Researcher: The target is a YdhG-like domain-containing protein from Bacteroidota.

Target sequence: MEALENYYLNKTEPNQSCLLALRSIILNQDKDINETQKWGMPCFCYKKKIFCYLWTNKKTNEPYILMVEGKLLDFPELEEGDRKKMKVLKVNPNQDLPIKTIETILQKALEFYRI

Starting antibody Fv, with heavy (HC) and light (LC) chains each numbered sequentially: VH: EVQLVQSGAEVKKPGESLKISCKGSGYSFTDYPIGWVRQMPGKGLEWMGIIYPSESFIRYSPSFQGQVTISADKSITTAYLQWSSLKASDTAMYYCARMPELGLGGDLHWGQGTLVTVSS VL: DIVMTQTPLSSPVTLGQPASISCRSSQSLVYSDGKNSLYWLQQRPGQPPRLLIYEASNRASGVPDRFSGSGAGTDFTLKISRVEAEDVGVYYCMQDGRYHVTFGGGTKVEIK

Predicted complex (target, then binder):
């Protein structure tokens, strides 16, 4: 709990506001989504299964959403890196959030958890 | 192949500072968490804390919060464990471990260990 | 924190005979993806720990099939079907869950 609060509160603007907006967007996708943590890092569960993480890039401080079942998601906005399962959705905190795109990706991801 | 190479053994006196290192190679250093584990002579394994090198997010075990500092330098792919003032009870073997990627089970990769001896 | 309790503390075994090590957690280790966040480690004398089993039952690369893990929730078992001389060492269970990693107290396997 304390480490999770410190995660958000220790960010500078515009990253703090962007992260809080993204947090709200994620929680609003389904009433069964809850926020928890892994090693003190924020993550979001559908019921009891983690489906994404909300983090910042240390170099750029830009927020990103880490999609746990990324390999099942085929969106040009998602980056694989060298991960085998997860994909990254980068978010530019200096521009209006692409809310429709984010929600589309989140809803598609949730389909794999609702079965 | 993944390798974690730790700095050499240390012999110190109480009150001295110390910084030991764990250099990773053969993988993308910033994409995996690094943990630190203490093993006192003849004893079991104790978790000290973790760092995800691409982030400022560091998590200490409660027993070690305030007792050590965990850090990393991404430019040389190295994690660190540091004491500002060593105690005799800090005498132990210290291991670094590359933890599995988030969401994937799999391999843990261990450094060879750094023996720290603190005695008068 | 999740307490990990191992039994037995010591397991002297005749070469070629089986060994069984138990680990119990104070909380369920069934994590958010339905898998158990339980690992088994081997530490041979004078060596760093080595991963044997991840996710309760999956053998790590290069681990002989005489090692097997089973169990779920709070009760887990490591079995060595036929103990070899090279299996001497201390075995630890480990959980890698929400907060801190925690280890069992260790089980020493030795040849009698």
């Amino acid at each position: 709990m304390e480490a999770l609060e410190n995660y958000y509160l220790n960010k500078t603007e515009p990253n703090q506001s962007c992260l809080l907006a993204l947090r709200s967007i994620i929680l609003n996708q389904d009433k069964d989504i809850n926020e928890t943590q892994k090693w003190g890092m924020p993550c979001f569960c559908y019921k009891k299964k983690i489906f994404c993480y909300l983090w910042t890039n240390k170099k750029t401080n830009e927020p990103y959403i880490l999609m746990v079942e990324g390999k099942l998601l085929d969106f040009p906005e998602l980056e694989e890196g060298d991960r085998k399962k997860m994909k990254v959705l980068k978010v530019n905190p200096n521009q209006d959030l692409p809310i429709k795109t984010i929600e589309t990706i989140l809803q598609k991801a949730l389909e794999f958890y609702r079965i | 192949e993944v390798q974690l190479v730790q700095s050499g053994a240390e012999v110190k006196k109480p009150g001295e500072s110390l910084k030991i290192s764990c250099k990773g190679s053969g993988y993308s250093f910033t994409d995996y968490p690094i943990g630190w584990v203490r093993q006192m002579p003849g004893k079991g394994l104790e978790w000290m804390g973790i760092i995800y090198p691409s982030e400022s997010f560091i998590r200490y075990s409660p027993s070690f919060q305030g007792q050590v500092t965990i850090s990393a330098d991404k430019s040389i792919t190295t994690a660190y464990l540091q004491w500002s003032s060593l105690k005799a009870s800090d005498t132990a073997m210290y291991y670094c471990a590359r933890m599995p990627e988030l969401g994937l089970g799999g391999d843990l990769h261990w450094g060879q260990g750094t023996l720290v001896t603190v005695s008068s | 924190d999740i307490v990990m309790t191992q039994t037995p503390l010591s397991s002297p075994v005749t070469l070629g005979q089986p060994a069984s090590i138990s680990c119990r957690s104070s909380q369920s280790l069934v994590y958010s993806d339905g898998k158990n966040s339980l690992y088994w480690l081997q530490q041979r004398p004078g060596q760093p720990p080595r991963l044997l089993i991840y996710e309760a039952s999956n053998r790590a690369s290069g681990v002989p099939d005489r090692f097997s893990g089973s169990g779920a929730g709070t009760d887990f078992t490591l079995k060595i079907s036929r103990v070899e001389a090279e299996d001497v060492g201390v075995y630890y269970c480990m959980q890698d869950g929400r907060y801190h990693v925690t280890f069992g107290g260790g089980t020493k396997v030795e040849i009698k």

Modeller: All structures and effects on binding here are computed, not measured.

Researcher: What happens with HC S54L and HC E55I together?

Modeller: HC S54 has no steady contact, while HC E55 lies against target W55 and hydrogen-bonds to target Y64. The pair is predicted to weaken binding, and no reliable pose emerges. Isoleucine cannot make that hydrogen bond, which may contribute.

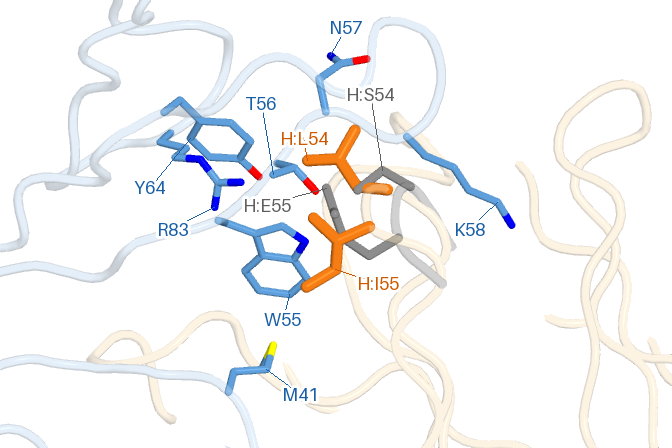
HC E55I and S54L overlaid on the parent's pose near target W55 and Y64, with old side chains gray, new ones orange and target residues blue. In every panel, a dashed line is a polar contact in that particular model; the text counts only contacts that most of the models share.

Researcher: And HC E55G with LC G97R?

Modeller: HC E55 has those same contacts, and LC G97 grazes target K38 and W39. Predicted binding weakens, with the pose uncertain. Either losing the glutamate or crowding the glycine's site could be responsible.

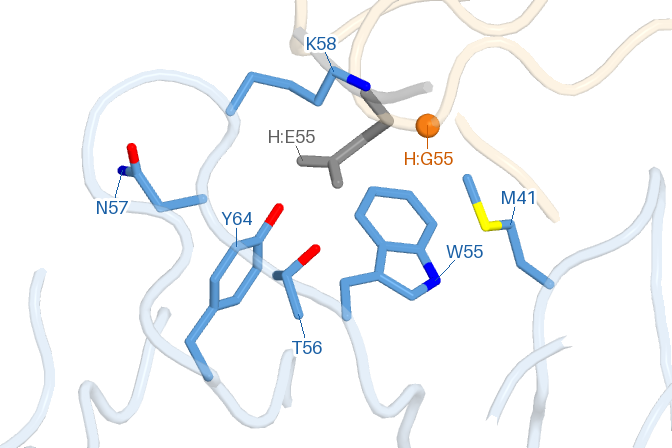
HC E55G near target W55, K58 and Y64.

Researcher: What about HC Y52G with HC F57M?

Modeller: In this CDR-H2 pair, HC Y52 rests on target W55 and HC F57 on target M41. Replacing both is predicted to weaken binding. The variant cannot be placed confidently, but broad rings plausibly cover this hydrophobic patch better.

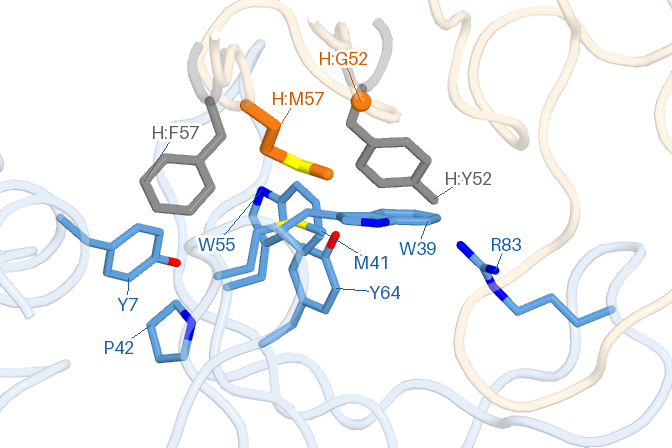
HC Y52G and F57M overlaid on the parent's pose near target M41 and W55.

Researcher: What does LC S32D do?

Modeller: The serine brushes target C45, K48 and I50. Predicted binding is about unchanged, so the parent stays. The aspartate only skims target K47, perhaps too lightly for its charge to matter. Elsewhere, HC G103 gains a backbone hydrogen bond to target Y53 and LC D33 meets target K48, without net benefit.

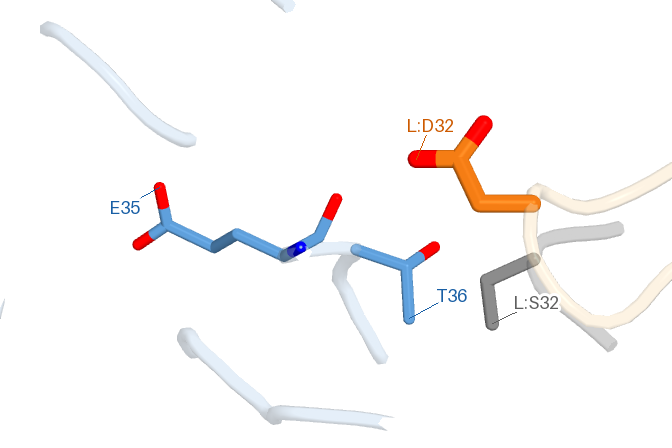
LC S32D near target E35 and T36, with the parent overlaid on the new pose.

Researcher: And LC D96T?

Modeller: LC D96, in CDR-L3, sits against target W39. Threonine is predicted to weaken binding and gives no dependable pose. The aspartate's shape or charge may help organize the loop beside that tryptophan.

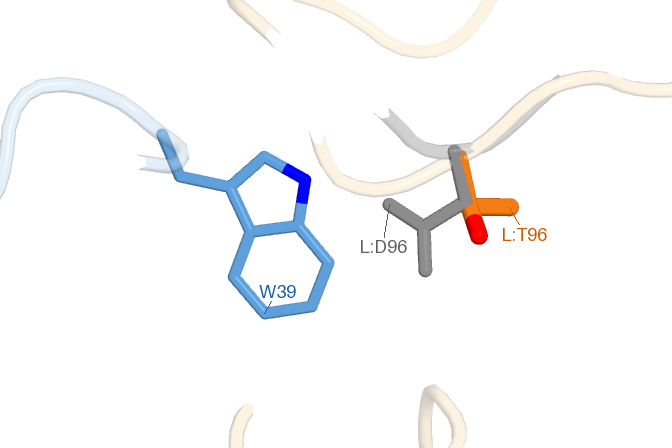
LC D96T overlaid on the parent's pose beside target W39.

Researcher: Suppose HC R59I comes with LC D96V?

Modeller: HC R59 lightly touches target W39 and G40, and LC D96 contacts that same tryptophan. Modelled binding weakens, leaving the new contacts unclear. Valine branches near the backbone like threonine and may fit as poorly, though the isoleucine could also contribute.

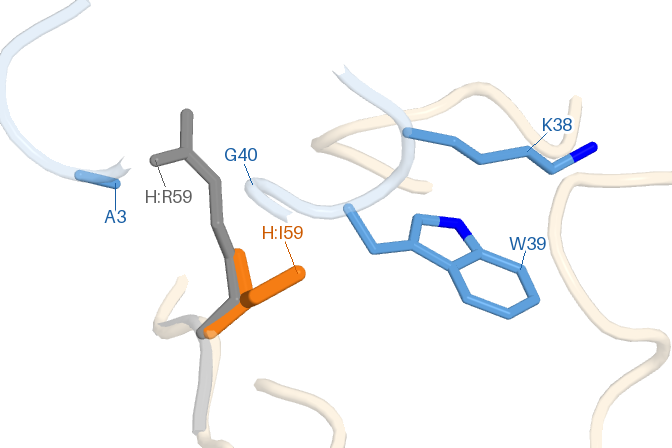
HC R59I overlaid on the parent's pose near target W39 and G40.

Researcher: How about HC E55L with LC D96F?

Modeller: The glutamate contacts target W55 and Y64, the aspartate target W39. This variant is predicted to weaken binding, again without a trustworthy pose. It suggests that aromatic neighbours alone are a poor reason to swap acids for hydrophobic residues.

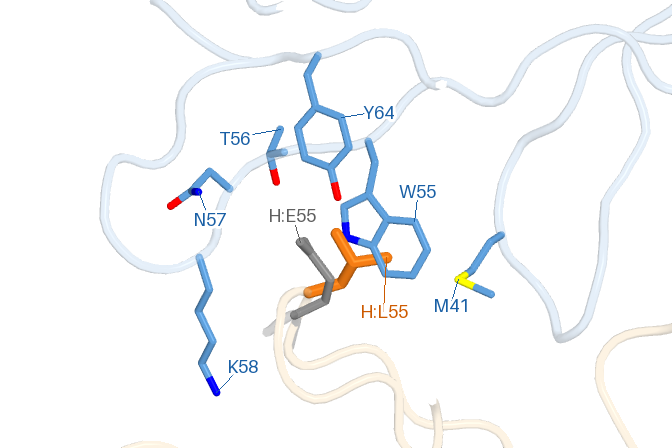
HC E55L overlaid on the parent's pose near target W55 and Y64.

Researcher: What about HC R59M with HC G103L?

Modeller: The arginine grazes target W39 and G40, while the glycine, in CDR-H3, has no steady partner. Together the mutations are predicted to strengthen binding, and this variant becomes the parent. HC M59 settles against target Y7 and G40, and HC L103 against target V68 and K85. HC F57 also gains target W55, while target W39 picks up packing from HC M99 and a backbone hydrogen bond with LC Y99. Flexible, uncharged methionine may suit this surface better than arginine, but the variant does not separate the two mutations.

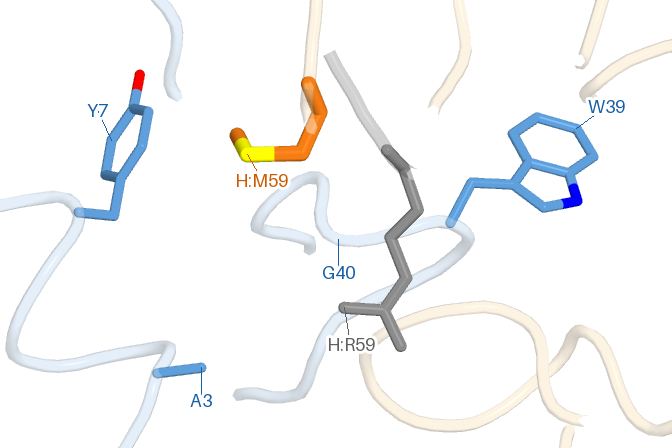
HC R59M near target Y7, W39 and G40.

Researcher: What does HC S28G do?

Modeller: This CDR-H1 serine just reaches target K84. Predicted binding holds roughly level, and the mutation is not kept. Glycine touches the lysine just as lightly, so the hydroxyl seems dispensable. Other changes may cancel: HC D31 gains target K84, for instance, while LC D96 loses target W39.

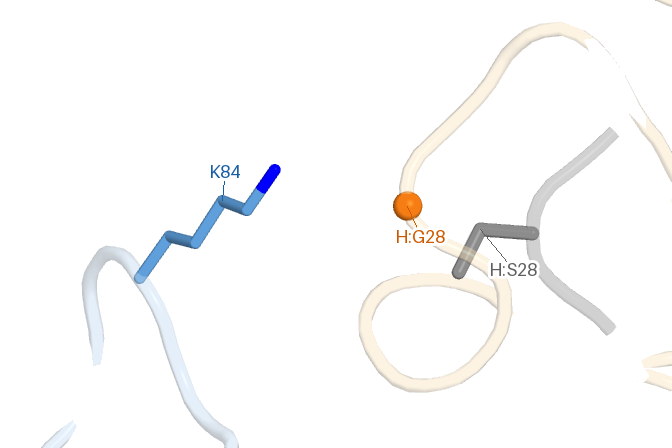
HC S28G beside target K84.

Researcher: And HC T30S with LC K35N?

Modeller: Neither original residue contacts the target steadily. The pair is predicted to strengthen binding, and both pass into the parent. HC S30 still has no steady contact, LC N35 brushes target K48, and LC Y31 now leans on that lysine. Removing a positive charge near it may ease repulsion, although neither mutation is tested alone.

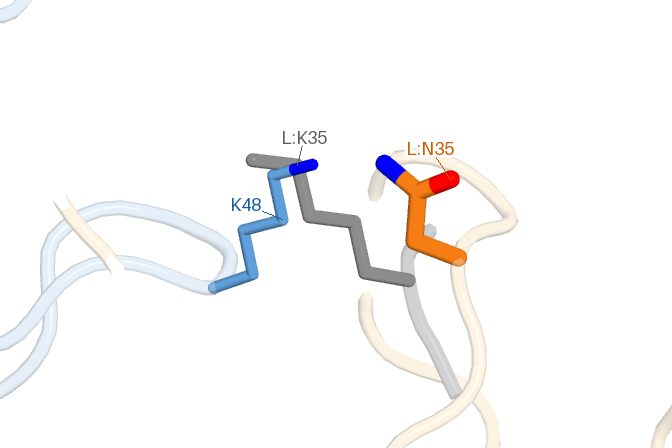
LC K35N beside target K48, with the parent overlaid on the new pose.

Researcher: How does LC G97L fare?

Modeller: In this parent, the glycine makes a backbone hydrogen bond to target T36. Leucine is predicted to weaken binding greatly. It loses that bond and only skims target Q37, K38 and W39. The pose shifts, and despite some new contacts, HC I50, Y52 and E55 lose target M41, M86 and L66, respectively. Glycine probably allows a close approach that larger residues obstruct.

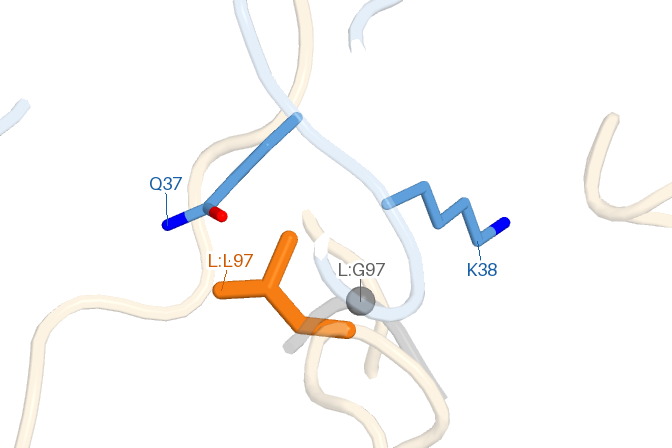
LC G97L near target Q37 and K38, with the parent overlaid on the new pose.

Researcher: What about LC R98Q with LC Y99N?

Modeller: LC R98 grazes target T36 and Q37, and LC Y99 forms backbone hydrogen bonds with target Q37 and G40. Binding is predicted to weaken. LC Q98 brushes target M1 and Q37, while LC N99 meets target A3 and keeps a backbone bond to target Q37. The bond to target G40 disappears, as does LC Y31's contact with target K48, and either loss could matter.

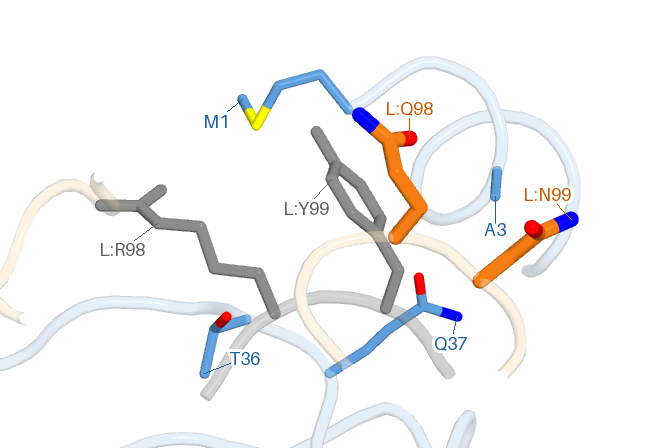
LC R98Q and Y99N near target M1, A3, T36 and Q37.

Researcher: And HC L103G, restoring the starting residue?

Modeller: The leucine now lies against target K49. Reverting it is predicted to strengthen binding, making this the parent. Glycine only skims target I50 and Y53, but HC L102 gains target M86, HC L108 target W39, and LC S32 target N34, although LC Y31 loses target K48. Less bulk may let the neighbours seat better. This also hints that HC R59M drove the earlier paired gain.

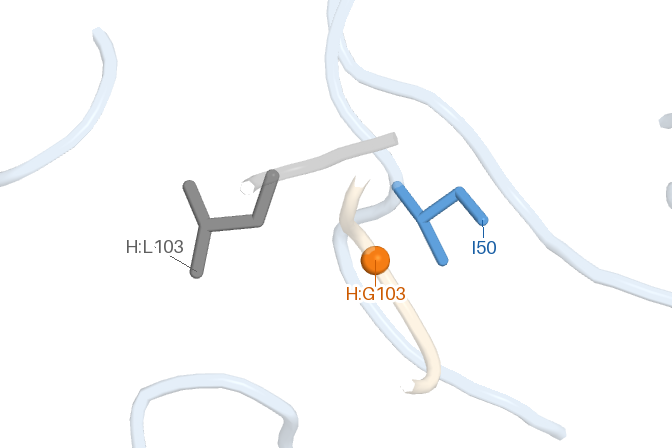
HC L103G near target I50, with the parent overlaid on the new pose.

Researcher: What does HC S28I do?

Modeller: The serine still just reaches target K84. Predicted binding weakens sharply. Isoleucine presses against that lysine, while HC L108 loses target W39 and LC Y99 loses its packing and hydrogen bond with target M1. Since glycine is tolerated, bulk here may disturb more valuable contacts elsewhere.

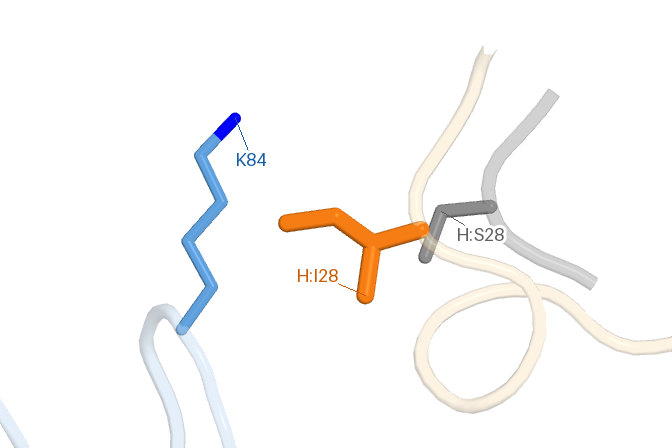
HC S28I beside target K84.

Researcher: How about HC S28R with HC L102W?

Modeller: HC S28 brushes target K84, and HC L102 nestles among target M41, Y53 and M86. The pair is predicted to weaken binding greatly. Arginine lies against target K84, bringing like charges together. In a shifted pose, tryptophan contacts target T36, K38, K48 and I50, hydrogen-bonding to the K48 backbone, and HC P100 and L108 lose target W39. The ring may be too large for the leucine's site, but bulk at HC position 28 could suffice.

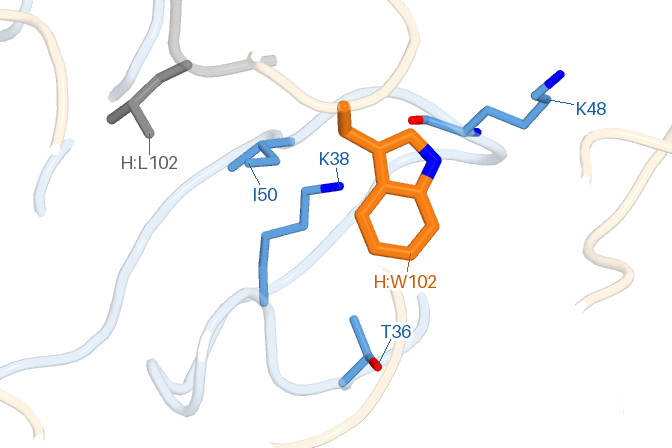
HC L102W near target T36, K38, K48 and I50, with the parent overlaid on the new pose.

Researcher: And LC D33N with LC Y99N?

Modeller: LC D33 forms a salt bridge with target K38 and touches target K48. LC Y99 rests on target M1 and hydrogen-bonds to its backbone. Much weaker binding is predicted. LC N33 keeps target K48 but loses the salt bridge, and LC N99 merely grazes target W39. HC P33 and I50 also lose target M41. The missing charge and the missing ring may both count.

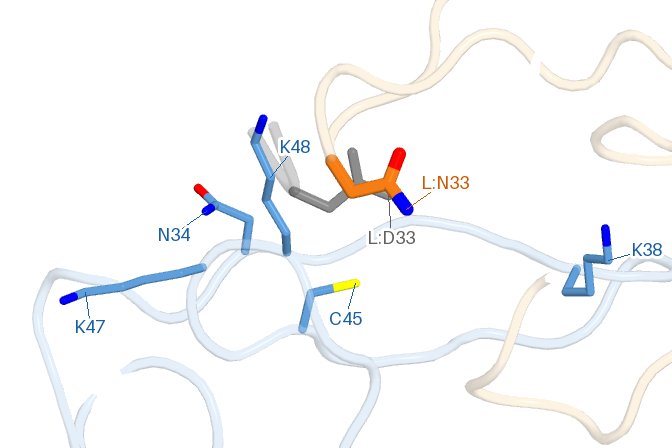
LC D33N near target K38, K47 and K48.

Researcher: Which design is best overall?

Modeller: The one carrying HC T30S, HC R59M and LC K35N. It is predicted to bind far more strongly than the start, with moderate confidence in its interface.

Its sequence: VH: EVQLVQSGAEVKKPGESLKISCKGSGYSFSDYPIGWVRQMPGKGLEWMGIIYPSESFIMYSPSFQGQVTISADKSITTAYLQWSSLKASDTAMYYCARMPELGLGGDLHWGQGTLVTVSS VL: DIVMTQTPLSSPVTLGQPASISCRSSQSLVYSDGNNSLYWLQQRPGQPPRLLIYEASNRASGVPDRFSGSGAGTDFTLKISRVEAEDVGVYYCMQDGRYHVTFGGGTKVEIK

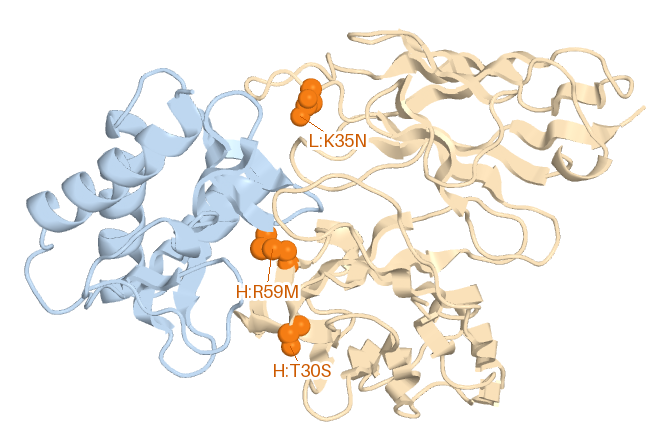
The whole final complex, with the target pale blue, the binder pale orange and side chains that differ from the start as orange spheres.

Researcher: What does this target want from a binder?

Modeller: The predictions favor surrounding target W39 with mostly hydrophobic side chains: HC I50, M99, P100 and L108, and LC Y39, M94 and V101, joined by the aspartate LC D96. They favor aromatic HC Y52 and F57 against target W55, methionine at HC 59 against target Y7, G40 and P42, and leucine at HC 102 among target M41, Y53 and M86.

The preferred model also pairs acidic HC E55 with target Y64 and R83, and acidic LC D33 with target K38, while keeping tyrosine at LC 99 and a neutral residue at LC 35. Many of these preferences rest on paired mutations or contacts alone. The clearest predicted warnings, from single mutations, are against bulk at HC 28, HC 103 and LC 97, and against trading LC D96 for threonine.